# Substitutions in a minibinder against a SAM domain

The binder covers a mixed surface on its target, a SAM domain-containing protein. Exposed leucines, an alanine and a proline offer nonpolar packing, while an aspartate and two arginines offer charged partners. The binder is a 78-residue miniprotein of three helices joined by loops.

Target sequence: LHQKKHPILYIPFYLKLSKPVALWTQQDVCKWLKKHCPTQHQVYSDSFKQHDITGRALMRLTDRKLERMGIMQESQRQHILQQVLQLRVREEVRTLQLLTQEGS

Starting binder: PSVLERFERILDRVLAAAKRRGLLPPELEERVRQEVRREFAAHRAKEARSPHADDPIDDSFLRAAINYLVLVAIAQNQ

Predicted structure:
Amino acid sequence: LHQKKHPILYIPFYLKLSKPVALWTQQDVCKWLKKHCPTQHQVYSDSFKQHDITGRALMRLTDRKLERMGIMQESQRQHILQQVLQLRVREEVRTLQLLTQEGS
Amino acid sequence: PSVLERFERILDRVLAAAKRRGLLPPELEERVRQEVRREFAAHRAKEARSPHADDPIDDSFLRAAINYLVLVAIAQNQ
Repeated sequence: LHQKKHPILYIPFYLKLSKPVALWTQQDVCKWLKKHCPTQHQVYSDSFKQHDITGRALMRLTDRKLERMGIMQESQRQHILQQVLQLRVREEVRTLQLLTQEGS
Repeated sequence: PSVLERFERILDRVLAAAKRRGLLPPELEERVRQEVRREFAAHRAKEARSPHADDPIDDSFLRAAINYLVLVAIAQNQ
């Protein structure tokens, strides 16, 4: 009963549930790309769609893979990879918070 | 262990954690479990068509997906 008195502490909806990168579709990746890499989205969103870059594939991107996708400028590849690294860090923090609620 | 075996193990742990925290009424546990299984299987079916389908799925991805799906399923059944 006391635990039910504090639903806010357990409500992902209070903190606004967001879909984890693990479940991102190609469309979700493109939305992320538009927000964090707008220049690269403008030019390469079709390449991300063509190569079916879902959240799972996004987290495994390398410089070589981006080059093979047609992103020939190193500065553009590095910007994408920097944003993926930041996303990975944010995802790790989020996952740890959920595990903490699960009684890790 | 296979992806399915790891999925089921993590799902059991997440459901147990949700019960301990008072988020999952016992009468909803089986419904939530089946909904999460269904949603994950649908996601896997879509991923199977990907050129990246053979990439490994690590436990951190499974934990993130399962935590989210359980919480959504709980919310949808309240």

Target residues are labelled as such below, and all others belong to the binder. At the start, helix 3 lies against target L17, P20, A22 and L23, while helix 2 and the following loop meet target D52, R56 and R60. All structures and changes in binding described here are computed, not measured. Each mutant is made from, and compared with, the best design so far, called the incumbent.

## D55Y

The D55Y mutant is predicted to bind more weakly than the incumbent. D55, in the loop before helix 3, forms a salt bridge with target R60 and hydrogen-bonds through its backbone to target R56. Tyrosine removes the charge and adds bulk, which probably suits this basic patch poorly, although the mutant cannot be placed reliably on the target. D55 stays.

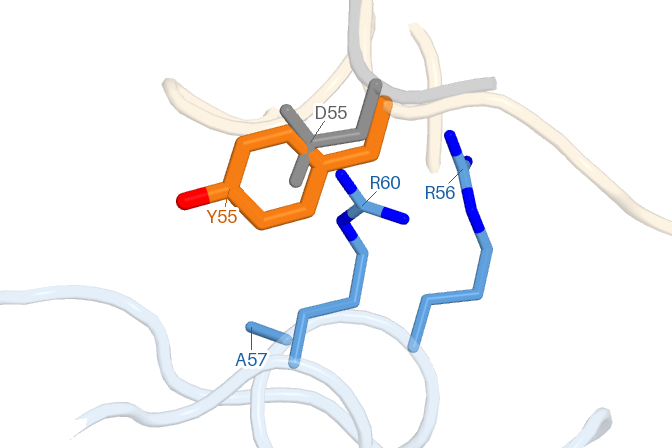
D55Y beside target R56, A57 and R60, with the old side chain gray, the new one orange and target residues blue. In every panel, a dashed line is a polar contact in that particular model; a bond that most other predictions lack is treated as absent in the text.

## V14R, A53Y and A65W

The modelled complex with V14R, A53Y and A65W is far less tight than the incumbent's. V14 in helix 1 has no steady target contact, the backbone of loop residue A53 bonds to target R56, and A65 in helix 3 rests on target L23. Tryptophan may be too large for alanine's place, but with three changes and no dependable binding geometry, the cause is unresolved. None is kept.

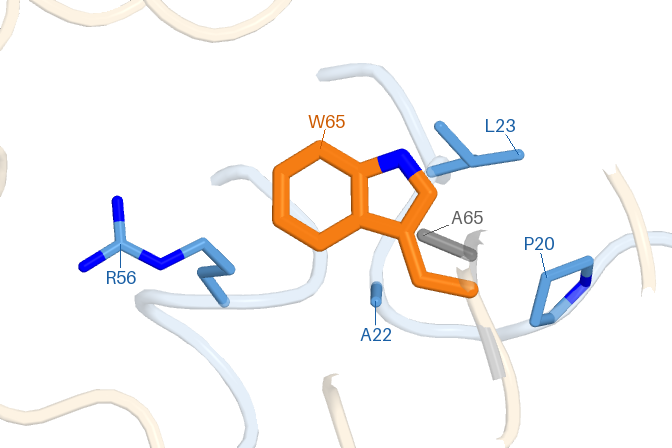
A65W with target P20, A22, L23 and R56.

## A17L, E47H and L69N

The predicted effect of A17L, E47H and L69N is to weaken binding greatly. A17 in helix 1 makes no lasting contact, but E47 in helix 2 pairs with target R56, and L69 in helix 3 touches target L23. The mutant's placement is uncertain. Losing either the negative charge or the nonpolar surface could be costly, and the set is discarded.

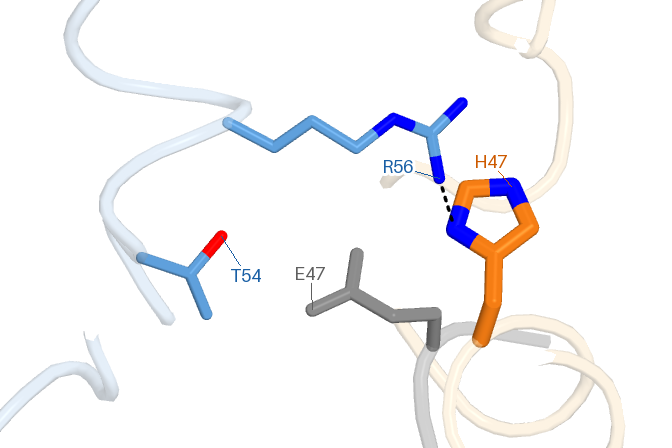
E47H near target T54 and R56.

## A17M, Y68E and A75M

For A17M, Y68E and A75M, the prediction is sharply reduced binding. Neither alanine engages the target steadily, whereas Y68 in helix 3 spreads across target L17, S18, K19, P20 and L23. No trustworthy arrangement emerges for the mutant. Exchanging that broad ring for a carboxylate is the likeliest cause, though it is not tested alone. The incumbent stands.

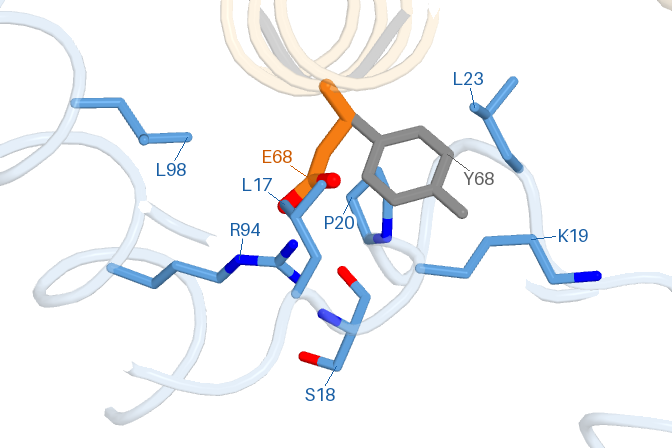
Y68E, laid onto the earlier design's pose, with target L17, S18, K19, P20 and L23.

## R44M

The R44M substitution seems to help predicted binding. R44 in helix 2 holds a positive charge close to target R56, and the neutral methionine only grazes that residue. The benefit therefore plausibly comes from relieved repulsion. Elsewhere, N67 gains a hydrogen bond to the backbone of target T100, H43 loses one to that of target A22, and F61 leaves target M59. This mutant becomes the incumbent.

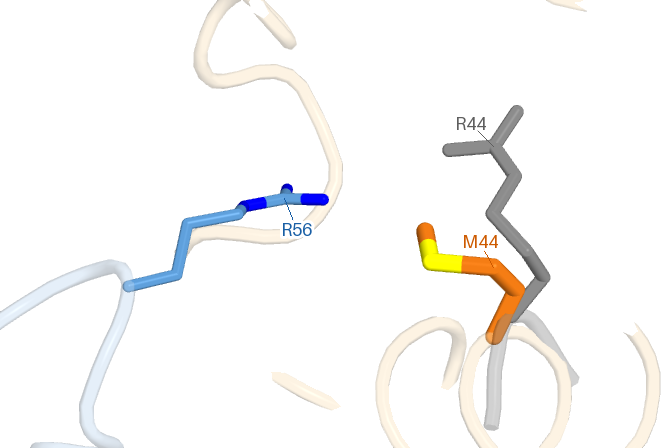
R44M beside target R56.

## N67L

The binder bearing N67L is expected to hold the target far less well than the incumbent. N67 in helix 3 touches target L98 and hydrogen-bonds to the backbone of target L99 and T100. Leucine lies against target T95, L98 and L99, but its side chain cannot make those bonds. The binder shifts, and R21 and L71 lose their hold on target L99. The amide apparently helps to position the binder, and N67 is retained.

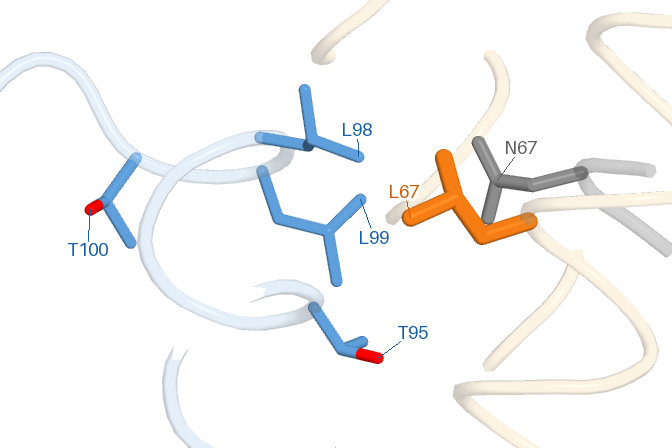
N67L with target T95, L98, L99 and T100.

## V14L and R21Q

With V14L and R21Q, both in helix 1, the binder is predicted to bind more strongly. In the incumbent, V14 has come to touch target L99 and T100; leucine contacts just target L99. R21 lies against target Y10 and L99 and bonds to the latter's backbone, whereas glutamine only brushes target L99 and T100. Meanwhile R13 reaches target Q101, and N67 trades its bond to target T100 for packing against target L99. These mixed changes do not clearly explain the gain. Both substitutions are carried forward.

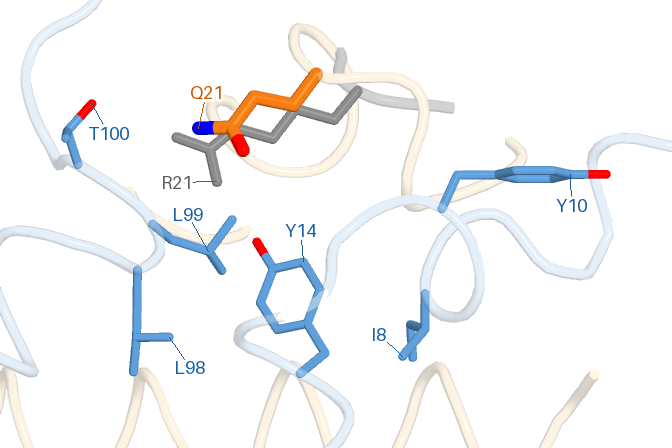
R21Q near target Y10, L99 and T100.

## F61L

The F61L complex is computed to be less tight than the incumbent's. F61 in helix 3 sits against target A22 and R56. Leucine keeps the first contact but exchanges the second for target M59, and S60 gains a hydrogen bond to target E92. An aromatic ring may be the better partner for arginine, so the loss is chemically plausible. F61 stays.

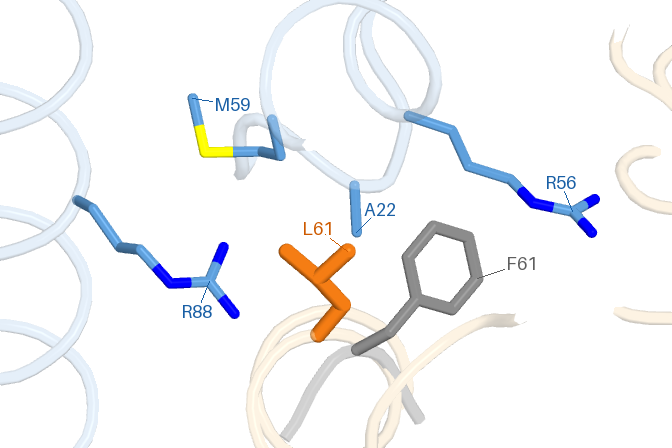
F61L with target A22, R56 and M59.

## R20S

R20S leaves predicted binding about as it is. R20 in helix 1 only skims target Q101 and E102, and serine makes no steady contact, so little appears to be at stake. E47 also loses a hydrogen bond to target T54, without evident cost. The incumbent keeps R20.

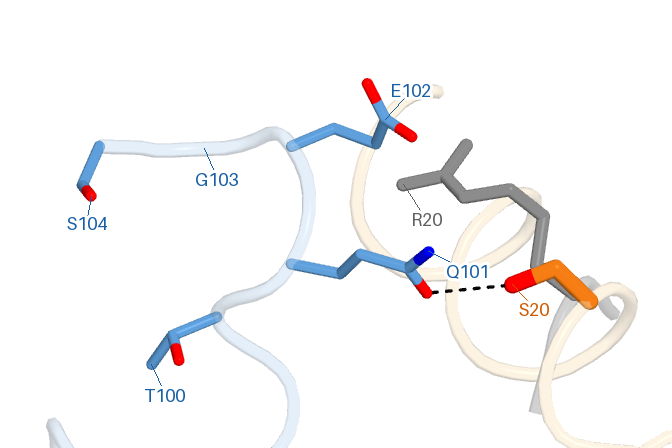
R20S near target Q101 and E102.

## P51N, F61V and A64V

For P51N, F61V and A64V, the prediction is much weaker binding. In the loop, asparagine preserves proline's contact with target D52 and adds a backbone hydrogen bond. In helix 3, V64 presses on target P20, which alanine only brushed, but V61 loses target R56 and scarcely reaches target A22. The binder shifts, and A18 leaves target L99. Loss of the ring probably contributes, as F61L suggests, though the other changes may too. All three are dropped.

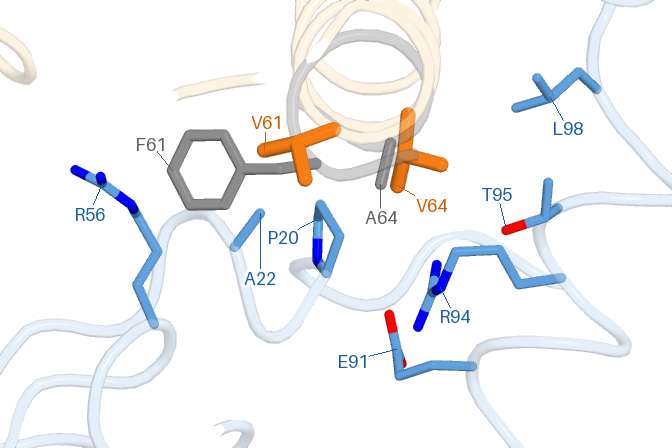
A64V and F61V with target P20, A22, R56 and T95.

## I66V

The I66V substitution seems to make little difference to modelled binding. Neither side chain at this helix 3 position contacts the target steadily, which fits the result, although E47 loses its packing against target T54. I66 remains.

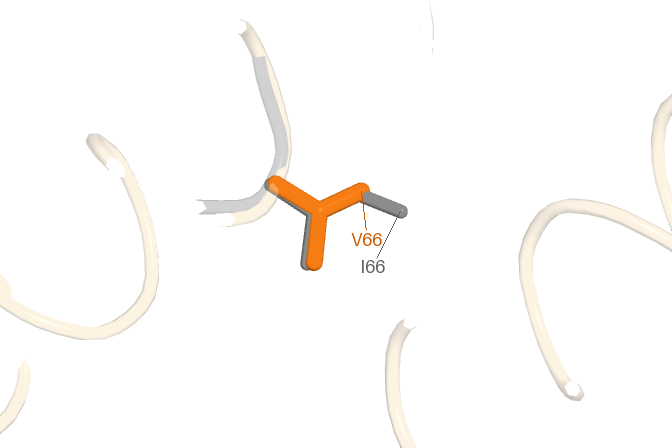
I66V, with no target residue close enough to be drawn.

## H43Q, L69W and A75E

The binder bearing H43Q, L69W and A75E is expected to grip the target better than the incumbent. Position 43 in helix 2 and position 69 in helix 3 touch target L23 both before and after. Late in helix 3, A75 only grazes target I8, whereas glutamate lies against target L17. L14 gains contact with target T100, E47 moves its packing from target T54 to target R56, and H52 bonds to the backbone of target D52 as S50 loses its bond to that residue. Larger side chains may cover the target's leucines more fully, but no single substitution can be credited. All three enter the incumbent.

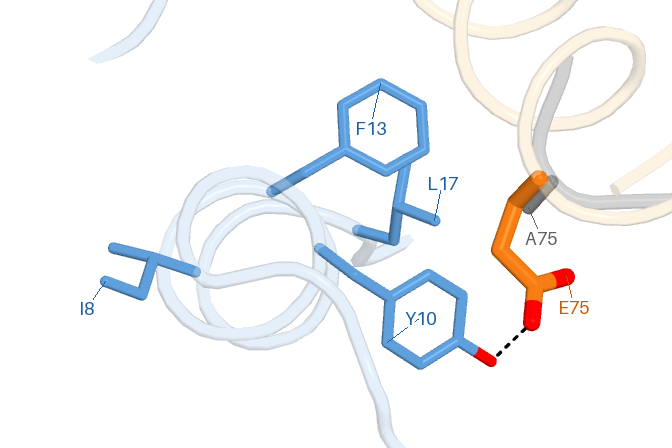
A75E with target I8, Y10, F13 and L17.

## F61Q

The F61Q mutant is predicted to bind more weakly than the incumbent. Glutamine retains phenylalanine's contacts with target A22 and R56 and even hydrogen-bonds to the arginine, but the backbone of H52 loses its own bond there. The new polar contact apparently does not compensate, and F61 is kept.

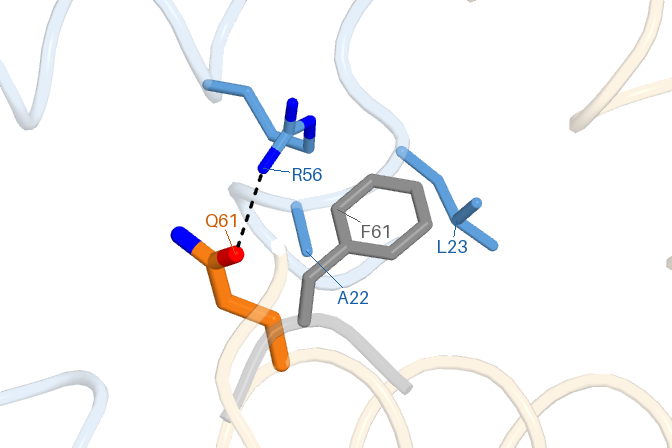
F61Q with target A22, L23 and R56.

## L14S, Q43K and I74W

The modelled complex with L14S, Q43K and I74W is looser than the incumbent's. Serine gives up the contacts of L14 with target L99 and T100. Lysine, like Q43, touches target L23, and tryptophan in helix 3 reaches target P7, where I74 had no steady partner. The binder shifts, A18 leaves target L99, and N67 loses its bond to that residue's backbone. Lost leucine packing is a plausible cause, and the set is rejected.

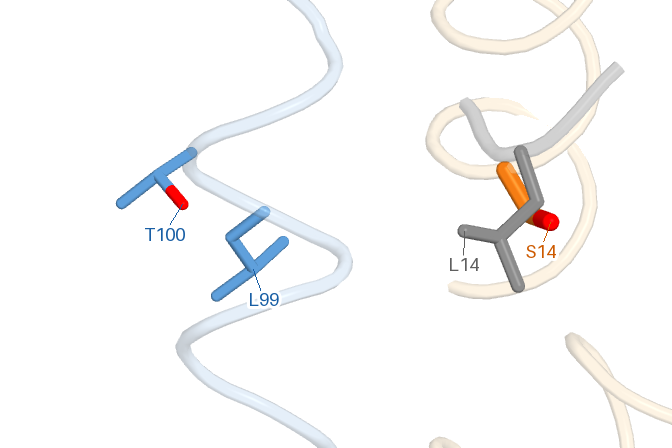
L14S beside target L99 and T100.

## L14A, E47W and V72M

The computed effect of L14A, E47W and V72M is to weaken binding. Alanine hardly reaches target L99, and N67 again loses its bond there. Tryptophan still lies against target R56 but forfeits the salt bridge of E47. In helix 3, methionine firms up the faint contact of V72 with target L17, seemingly too little to offset these losses. The incumbent is unchanged.

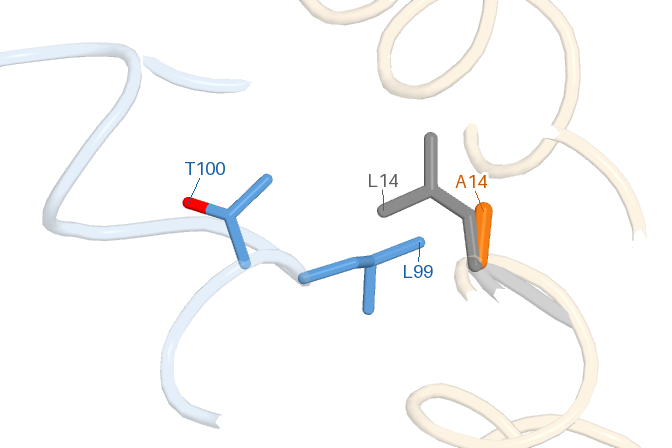
L14A beside target L99 and T100.

## I66V and L71K

For I66V with L71K, the prediction is reduced binding. Position 66 still has no steady contact. L71 in helix 3 nestles among target F13, L17 and L99, whereas lysine merely brushes target L98. The binder shifts, loosening the hold of L14, A18 and N67 on target L99. Since I66V alone was about neutral in an earlier incumbent, a charge at this nonpolar site is the likely cause. Neither is kept.

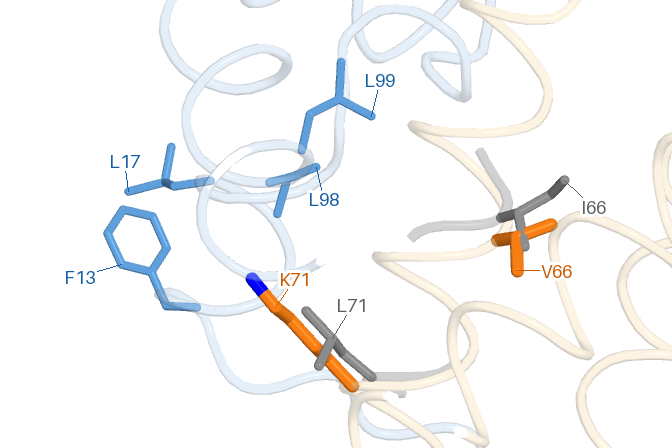
L71K and I66V with target F13, L17, L98 and L99.

## What the target wants from a binder

The best design carries V14L, R21Q, H43Q, R44M, L69W and A75E. Its interface is modelled with confidence, and it is predicted to bind far better than the starting design.

Final binder: PSVLERFERILDRLLAAAKRQGLLPPELEERVRQEVRREFAAQMAKEARSPHADDPIDDSFLRAAINYWVLVAIEQNQ

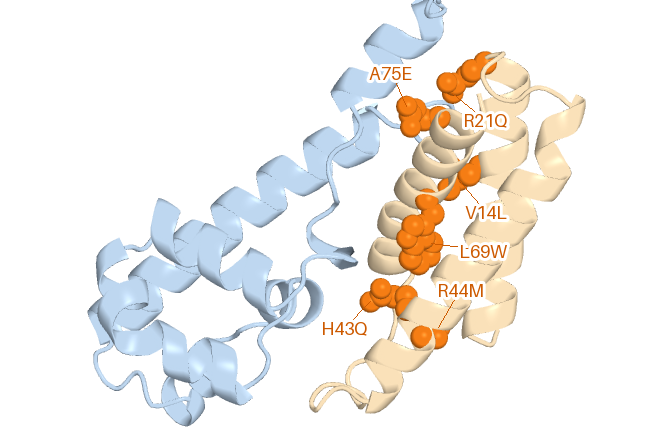
The final complex, with the target pale blue, the binder pale orange and side chains that differ from the start as orange spheres.

Around target R56 and R60, the predictions favor acidic side chains at binder positions 47 and 55, an aromatic ring at 61 and a neutral residue at 44. Around target P20 and L23, they favor tyrosine at 68, a large hydrophobic residue at 69 and possibly a small one at 65. Target L99 is best served by leucines at 14 and 71, together with an asparagine at 67 that bonds to its backbone. The evidence is most direct for positions 44, 55, 61 and 67, each changed alone; the other preferences are inferred from combined substitutions.

The predictions disfavor a positive charge at 44 or 71, a small side chain at 14 and removal of the rings at 61 and 68. They also warn against giving up a salt bridge or hydrogen bonds to the target's backbone for nonpolar bulk alone.